A largely helical protein surface that mixes charged and nonpolar side chains poses a problem of chemical balance: a binder must displace water from it while compensating any polar groups it buries. Here the surface belonged to a RelE/ParE family toxin of a type II toxin-antitoxin system from Pseudomonadota, and the binder was a 112-residue nanobody. All structures and binding effects were computed rather than measured, and they could be mistaken.

Target sequence: MPGRPVIPTRLAKQDVEDELTHYLVDEGSEQAALGFIAEIEQAYDRLAKHPNIGSPRYGYELSLPGLRSWPLDRYAHLIFYIEREDHVEVWRMLNGKRDIPAWLLNDDSAFH

Starting nanobody: EVQLVESGGGLVQAGGSLRLSCVASGIAVSTEIMAWYRQPPGNERDWVATIVGGYTLYADSVKGRFTVSRDNAKNTLYLQMNSLEPEDTATYYCWDFYTAIWGQGTLVTVSS

Predicted complex (target, then binder):
């Protein structure tokens, strides 16, 4: 079944770039960066085809209607996204160790 | 509108070389995370190489033989392929991470 386009916001793009830079520069690990890219691509494909599979938990807890999250498999990150009429909009890619409410609700967030 | 157009594919004998081009419009190649993928006949699309910032990453199967580069003045991403093997036969695709846009692909056939 063909999926909808998956369209990251500016912040979601920055989140991924920051993590890739961390793996490449701070950890010096090409393998970690490659794995991260591969898992994101696979996750985007799944969400394009089945946007309703992510957890609505943070949407309910933070009063952000429609927000869902999907965990990466080998990485601690969550993809935060909303299903739109003609696409899946990825809002953030956040490490689960972070203060998720603080990062989702800050002034630079797509929610504002 | 963002568009990626690959070219430079063709028929080449094993041991030969080709340079693929991906001309971008609507984005600046210099600031993007971009990748090359390939799809062998009858198989799934495989990752080949990624360029992010000043870093280049390669699949083990092409490391040492393939080189990714950019020409910012021409807004073009290149894949230089040397020491080609029949297993390199595939349709090669350019991909932009931020927009999730794929090119149309260019066919590379490596004969023994």
């Amino acid at each position: 079944m063909p999926g909808r386009p998956v369209i990251p916001t500016r912040l979601a793009k920055q989140d991924v770039e920051d993590e890739l830079t961390h793996y490449l520069v701070d950890e010096g690990s090409e393998q970690a960066a490659l794995g991260f890219i591969a898992e994101i691509e696979q996750a985007y494909d799944r969400l394009a085809k089945h946007p309703n599979i992510g957890s609505p938990r943070y949407g309910y807890e933070l009063s952000l209607p429609g927000l869902r999250s999907w965990p990466l498999d080998r990485y601690a990150h969550l993809i935060f996204y909303i299903e739109r009429e003609d696409h899946v909009e990825v809002w953030r890619m956040l490490n689960g160790k972070r203060d998720i409410p603080a990062w989702l609700l800050n002034d630079d967030s797509a929610f504002h | 509108e963002v568009q990626l157009v690959e070219s430079g594919g063709g028929l080449v004998q094993a041991g030969g070389s080709l340079r693929l081009s991906c001309v971008a419009s609507g984005i600046a190649v210099s600031t993007e995370i971009m990748a090359w993928y390939r799809q062998p006949p009858g198989n799934e699309r495989d990752w080949v190489a990624t360029i992010v910032g000043g870093y280049t990453l390669y699949a083990d199967s092409v490391k040492g033989r393939f080189t990714v580069s950019r020409d910012n003045a021409k807004n073009t991403l290149y894949l230089q392929m040397n020491s080609l093997e029949p297993e390199d036969t595939a349709t090669y695709y350019c991909w932009d991470f931020y927009t999730a846009i794929w090119g149309q692909g260019t066919l590379v056939t490596v004969s023994s």

Numbering runs sequentially along each chain and follows no antibody scheme. The starting nanobody served as the first working design.

The first candidate changed the binder's Ile33 to His in CDR1 and Tyr98 to Asp in CDR3. Neither original residue had assignable contacts, because the starting design could not be placed reliably on the target. In this variant, predicted binding was weaker than in the working design. Its placement was also uncertain, and the effects of the two edits could not be separated.

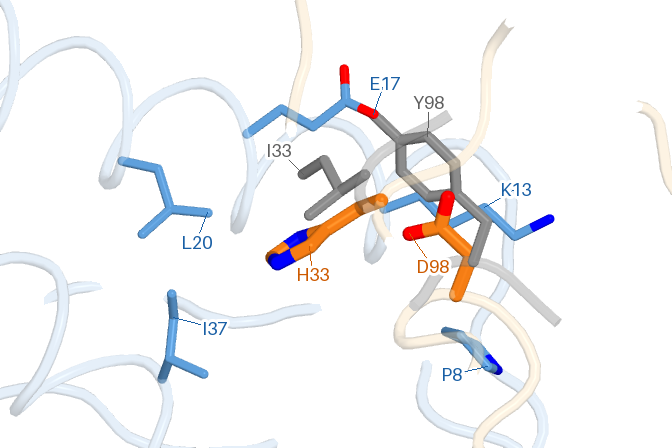
Binder edits Tyr98 to Asp and Ile33 to His, with old side chains in gray, new ones in orange, and target Pro8, Lys13, Glu17, Leu20 and Ile37 in blue. Here and below, any dashes link polar atoms that lie close in one sampled model; a bond that most other predictions lack is treated as absent in the text.

The second candidate changed Tyr98 to Glu alone, exchanging an aromatic ring for a carboxylate. For this edit, the computed binding verdict was unfavorable. No dependable contacts emerged to explain why.

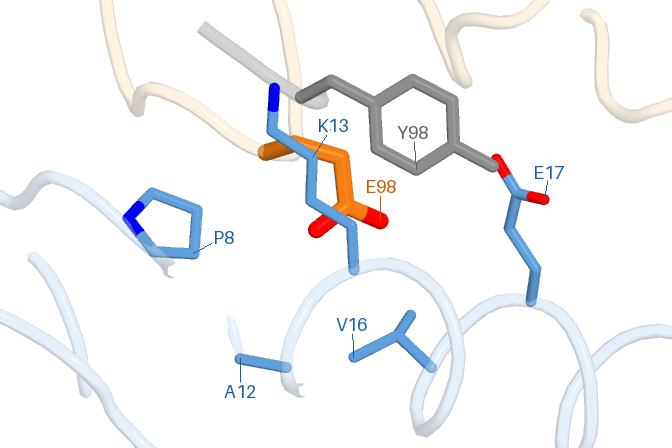
Tyr98 to Glu, with target Pro8, Ala12, Lys13, Val16 and Glu17.

In CDR2, Leu57 to Ser put a small hydroxyl-bearing side chain in place of a branched hydrocarbon. Once it was introduced, the nanobody became a weaker binder in the prediction. Lost nonpolar surface may have mattered, but the binding geometry remained unresolved.

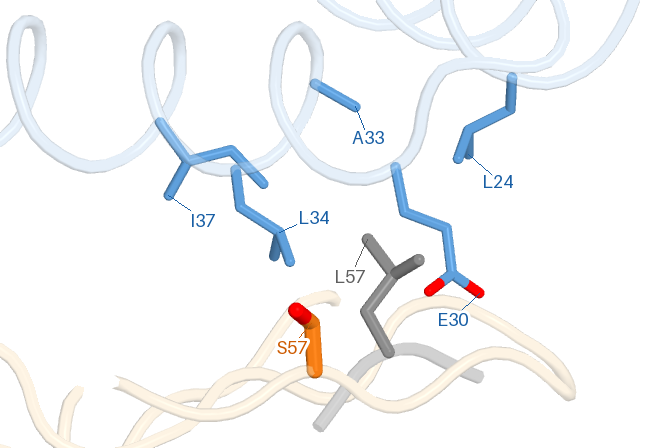
Leu57 to Ser, with target Leu24, Glu30, Ala33, Leu34 and Ile37.

Tyr55 to Arg in CDR2 was paired with Tyr98 to Arg, replacing two rings with positive charges. What the pair produced was weaker predicted binding. No credible arrangement of the complex appeared, and neither edit could be blamed individually.

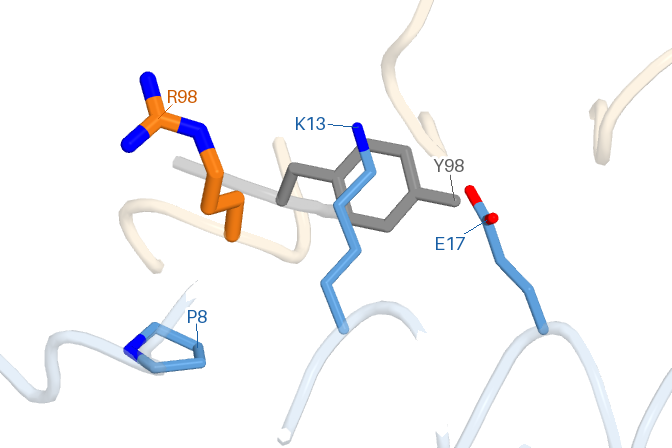
Tyr98 to Arg, with target Pro8, Lys13 and Glu17.

Tyr98 to Phe kept the ring and removed only its hydroxyl group. In this variant, the modelled association with the target was weaker than in the working design. The nanobody still lacked a settled position, so the role of the hydroxyl was unknown.

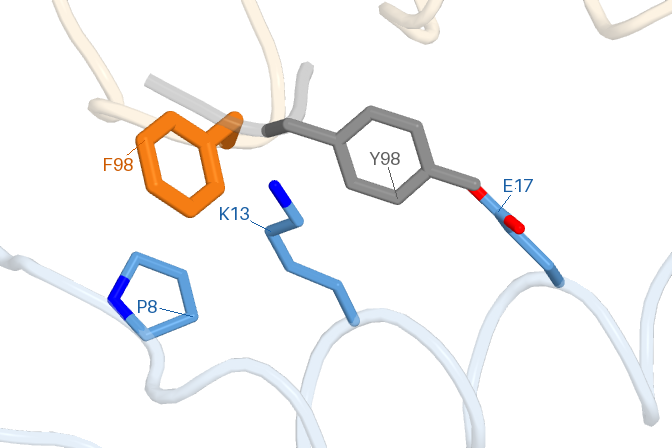
Tyr98 to Phe, with target Pro8, Lys13 and Glu17.

Ile33 to Lys placed a flexible, positively charged side chain at a nonpolar position in CDR1. The predicted verdict on binding was unfavorable. There were no trustworthy contacts to interpret, and the starting sequence remained the working design.

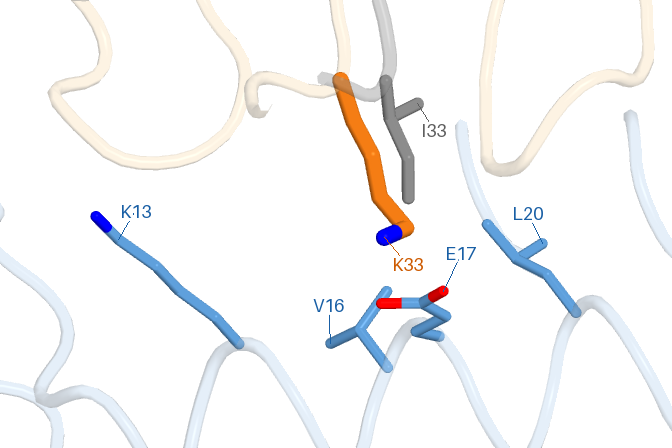
Ile33 to Lys, with target Lys13, Val16, Glu17 and Leu20.

The next candidate combined Gly53 to Arg in CDR2 with Tyr98 to Phe, at positions with no established target partners. Once these edits were introduced, the nanobody became a tighter predicted binder, and this candidate became the working design.

The complex now had a well-defined geometry. Arg53 lay against the target's Glu17 and Asp18, formed salt bridges with both, and made a hydrogen bond to target Thr21. Phe98 rested on target Pro8, Lys13 and Val16. Because Phe98 alone had fared worse than the start, the comparison pointed to Arg53, whose guanidinium group probably anchored the loop to the acidic patch. Whether Phe98 was preferable to tyrosine once Arg53 was present went untested.

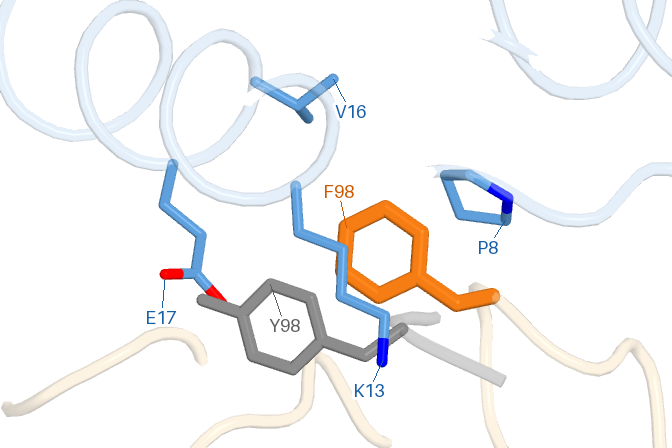
Tyr98 to Phe, with target Pro8, Lys13, Val16 and Glu17.

Tyr55 to Met replaced a ring that lay across the target's Thr21, Leu24 and Val25. The edit produced weaker computed binding than in the new working design. The nanobody could no longer be placed with confidence, suggesting that a flexible thioether was a poor substitute for the broad face of tyrosine.

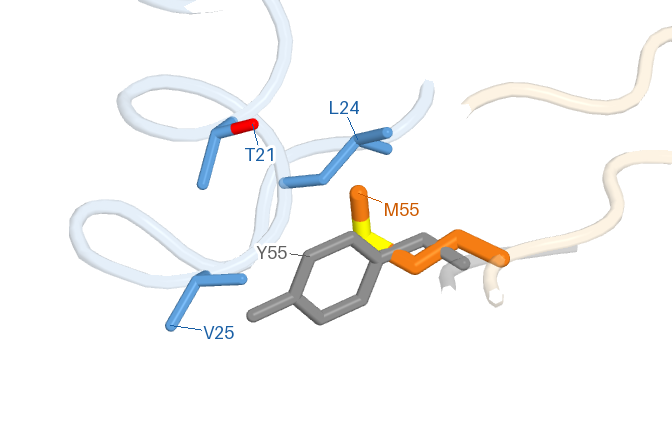
Tyr55 to Met, with target Thr21, Leu24 and Val25.

Arg53 to Ser and Phe98 to Gln were tried together. The arginine had engaged target Glu17, Asp18 and Thr21, and the phenylalanine had touched target Pro8, Lys13 and Val16. In this variant, binding was predicted to be weaker than in the working design. The interface became ill defined, perhaps through loss of the salt bridges, the ring's packing, or both.

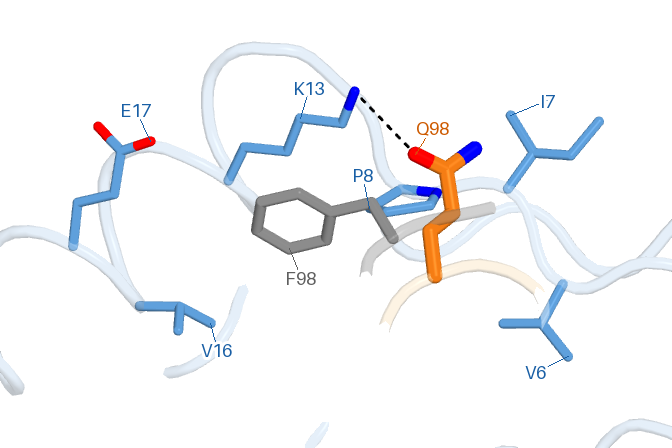
Phe98 to Gln, with target Val6, Ile7, Pro8, Lys13, Val16 and Glu17.

Arg53 to Tyr changed only the binder residue that met target Glu17, Asp18 and Thr21. The modelled binding verdict was unfavorable, and no reliable orientation remained. Tyrosine is large and can donate a hydrogen bond, so the missing property was probably the positive charge.

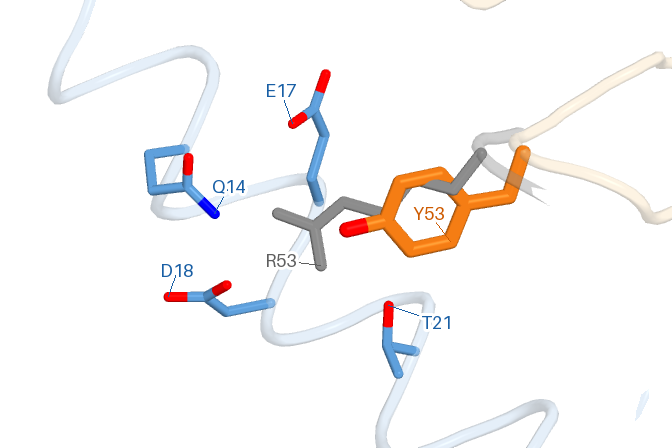
Arg53 to Tyr, with target Gln14, Glu17, Asp18 and Thr21.

In CDR1, Glu32 to Trp replaced a residue that formed a salt bridge with the target's Lys13. With the edit in place, the nanobody was expected to bind more weakly. The contacts of the tryptophan were uncertain, but a neutral indole could not preserve the ion pair, and its bulk may have added to the cost.

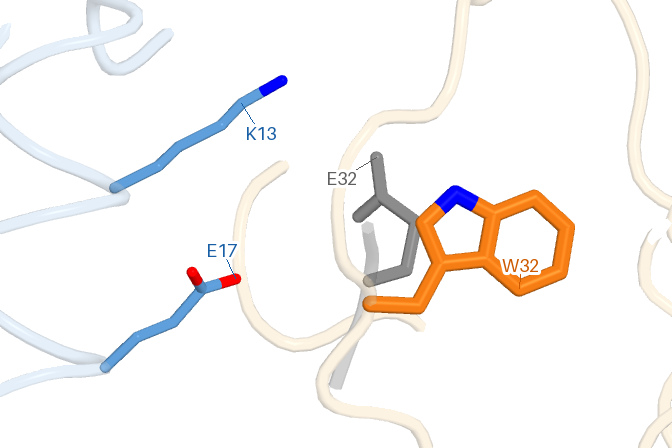
Glu32 to Trp, with target Lys13 and Glu17.

Arg53 to Phe put a hydrocarbon ring at the position that had paired with target Glu17 and Asp18 and hydrogen-bonded to Thr21. What it produced was far weaker predicted binding, with no settled interface. Phenylalanine offers neither charge nor a side-chain hydrogen bond to these polar groups, which may explain why its penalty exceeded that of tyrosine.

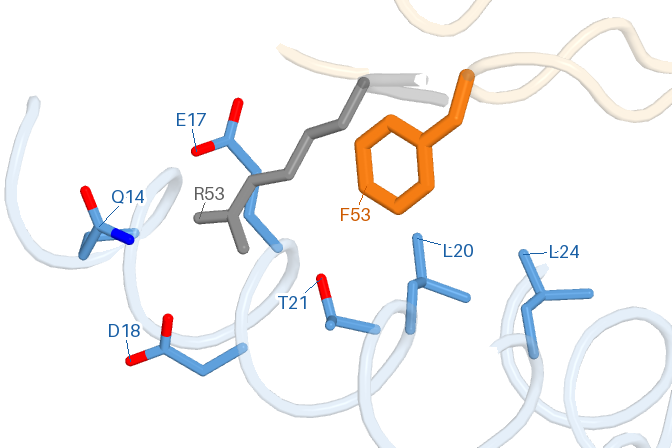
Arg53 to Phe, with target Gln14, Glu17, Asp18, Leu20, Thr21 and Leu24.

In CDR3, Phe97 to Asn altered a residue nestled against the target's Ile37, Ile40 and Glu41. In this variant, the computed hold on the target was weaker than in the working design. Its placement was doubtful, plausibly because a short polar amide could not cover the isoleucines as the ring had.

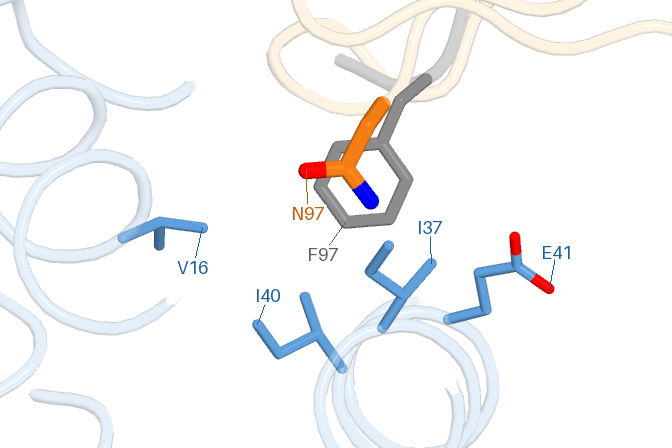
Phe97 to Asn, with target Val16, Ile37, Ile40 and Glu41.

Tyr55 to Leu introduced a branched side chain where the ring had met target Thr21, Leu24 and Val25. Here the predicted binding verdict was strongly unfavorable, and no new contacts could be assigned. Together with the methionine result, this suggested that hydrophobicity was insufficient and that the flat shape or hydroxyl of tyrosine mattered.

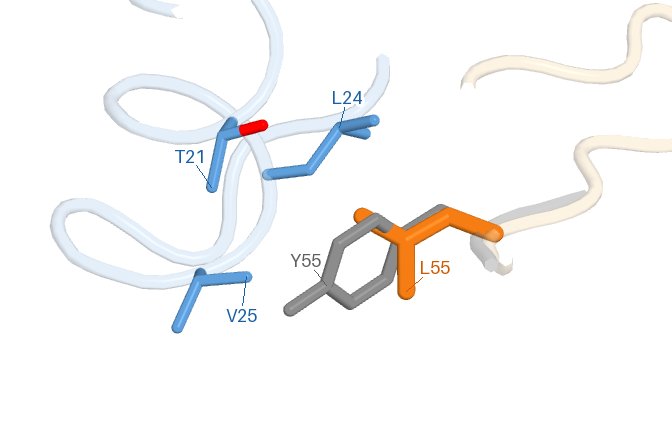
Tyr55 to Leu, with target Thr21, Leu24 and Val25.

Another candidate joined Leu57 to Trp with Phe98 to Ser. The leucine had contacted target Leu24, Glu30 and Leu34, while the phenylalanine had covered target Pro8, Lys13 and Val16. Once both edits were introduced, the nanobody became a far weaker binder in the model and lost its defined position. Crowding at position 57 or lost packing at position 98 could have been responsible.

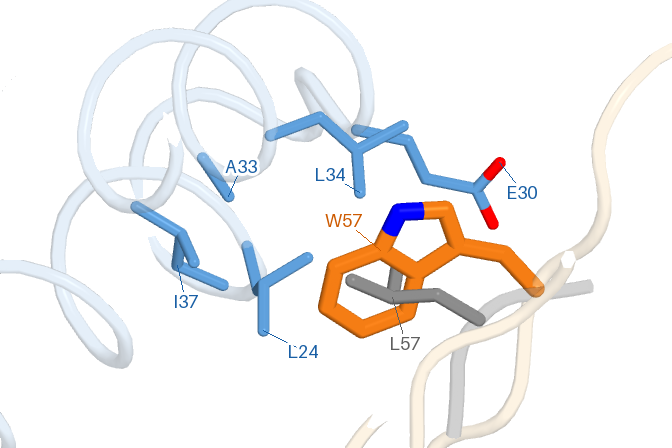
Leu57 to Trp, with target Leu24, Glu30, Ala33, Leu34 and Ile37.

Ile33 to Ala came with Leu57 to Tyr. The isoleucine had leaned on target Glu17, and the leucine on target Leu24, Glu30 and Leu34. The combination produced much weaker computed binding and no convincing complex. Alanine may have left a gap, or tyrosine may have fitted poorly, but neither edit was examined alone.

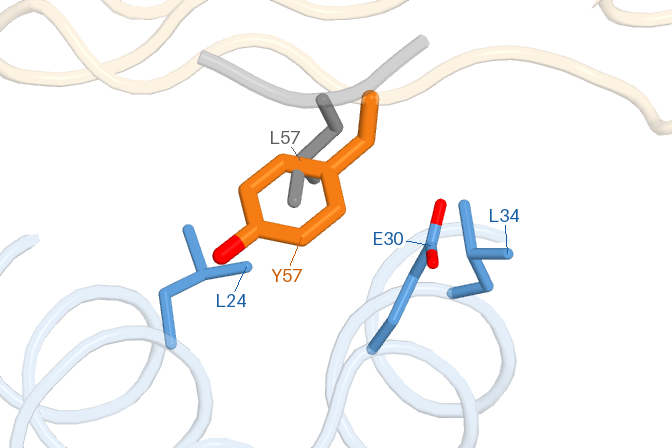
Leu57 to Tyr, with target Leu24, Glu30 and Leu34.

Ala28 to Leu enlarged a CDR1 residue that had no persistent contact with the target. In this variant, predicted binding was stronger than in the working design, and Leu28 was carried forward with Arg53 and Phe98. The leucine made no lasting contact either, so the contacts did not explain the gain. An indirect effect on the shape of the loop was one possibility.

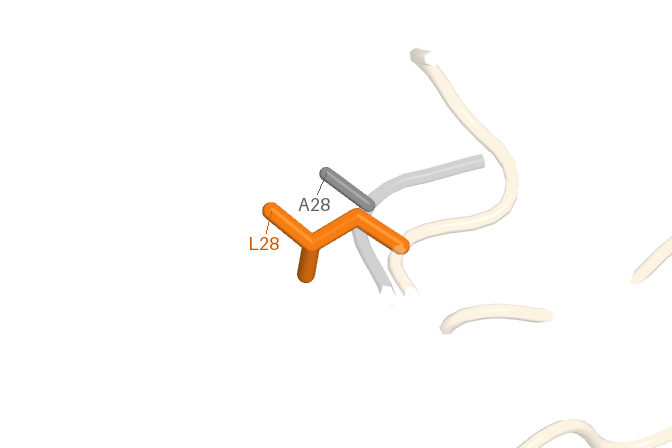
Ala28 to Leu, with no target residue near enough to be drawn.

Ala100 to Arg lengthened a CDR3 side chain that had not consistently reached the target. For this edit, the computed binding verdict was strongly favorable, and it entered the working design. Arg100 lay against the target's Tyr44 and Asp45 and formed a salt bridge with Asp45, while the binder's Phe98 gained contact with target Glu17. Arginine probably extended the interface by spanning a distance that alanine could not and delivering a complementary charge.

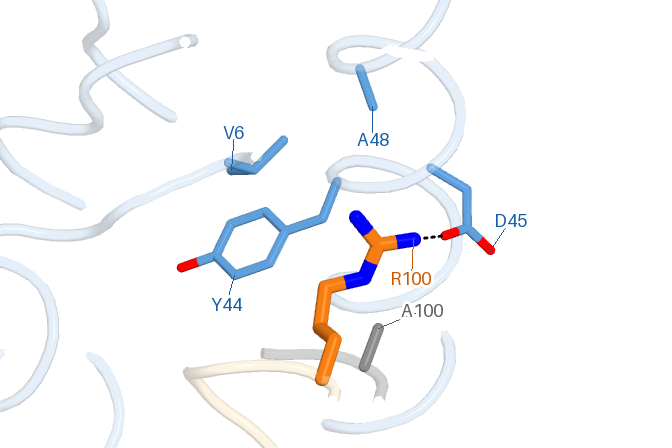
Ala100 to Arg, with target Val6, Tyr44, Asp45 and Ala48.

The best design overall thus carried Ala28 to Leu, Gly53 to Arg, Tyr98 to Phe and Ala100 to Arg. It was predicted to bind far better than the start, through a confidently modelled interface.

Final nanobody: EVQLVESGGGLVQAGGSLRLSCVASGILVSTEIMAWYRQPPGNERDWVATIVRGYTLYADSVKGRFTVSRDNAKNTLYLQMNSLEPEDTATYYCWDFFTRIWGQGTLVTVSS

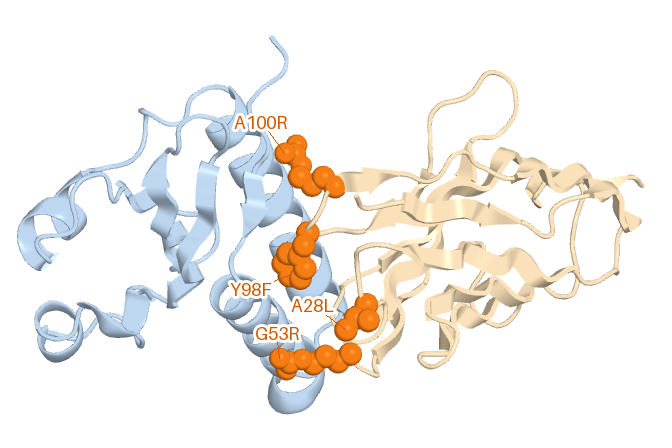
The whole final complex, with the target in pale blue, the binder in pale orange, and the side chains that differ from the start as orange spheres.

The predictions favored a binder that combined complementary charges with well-fitted nonpolar side chains. Arginine suited binder position 53, facing target Glu17, Asp18 and Thr21, and position 100, facing target Tyr44 and Asp45. The binder's Glu32 supplied the negative charge for target Lys13. Aromatic rings provided much of the packing: Tyr55 on target Thr21, Leu24 and Val25, Phe97 on target Ile37, Ile40 and Glu41, and Phe98 on target Pro8, Lys13, Val16 and Glu17. Leucine was preferred to alanine at position 28, for reasons that remained unclear.

In the final model, the binder's aliphatic Ile33 touched target Glu17, and its Leu57 touched target Glu30 and Leu34. Its Val52 met target Leu20, and in its framework Trp47 met target Leu34 while Lys63 formed a salt bridge with target Glu30, although these three positions were never varied.

The predictions argued against neutral rings at position 53, tryptophan at 32, methionine or leucine at 55, and a small polar amide at 97. Large rings at 57, alanine at 33, and glutamine or serine at 98 also appeared in weaker predicted binders, but only alongside another edit, so the case for avoiding them was less certain.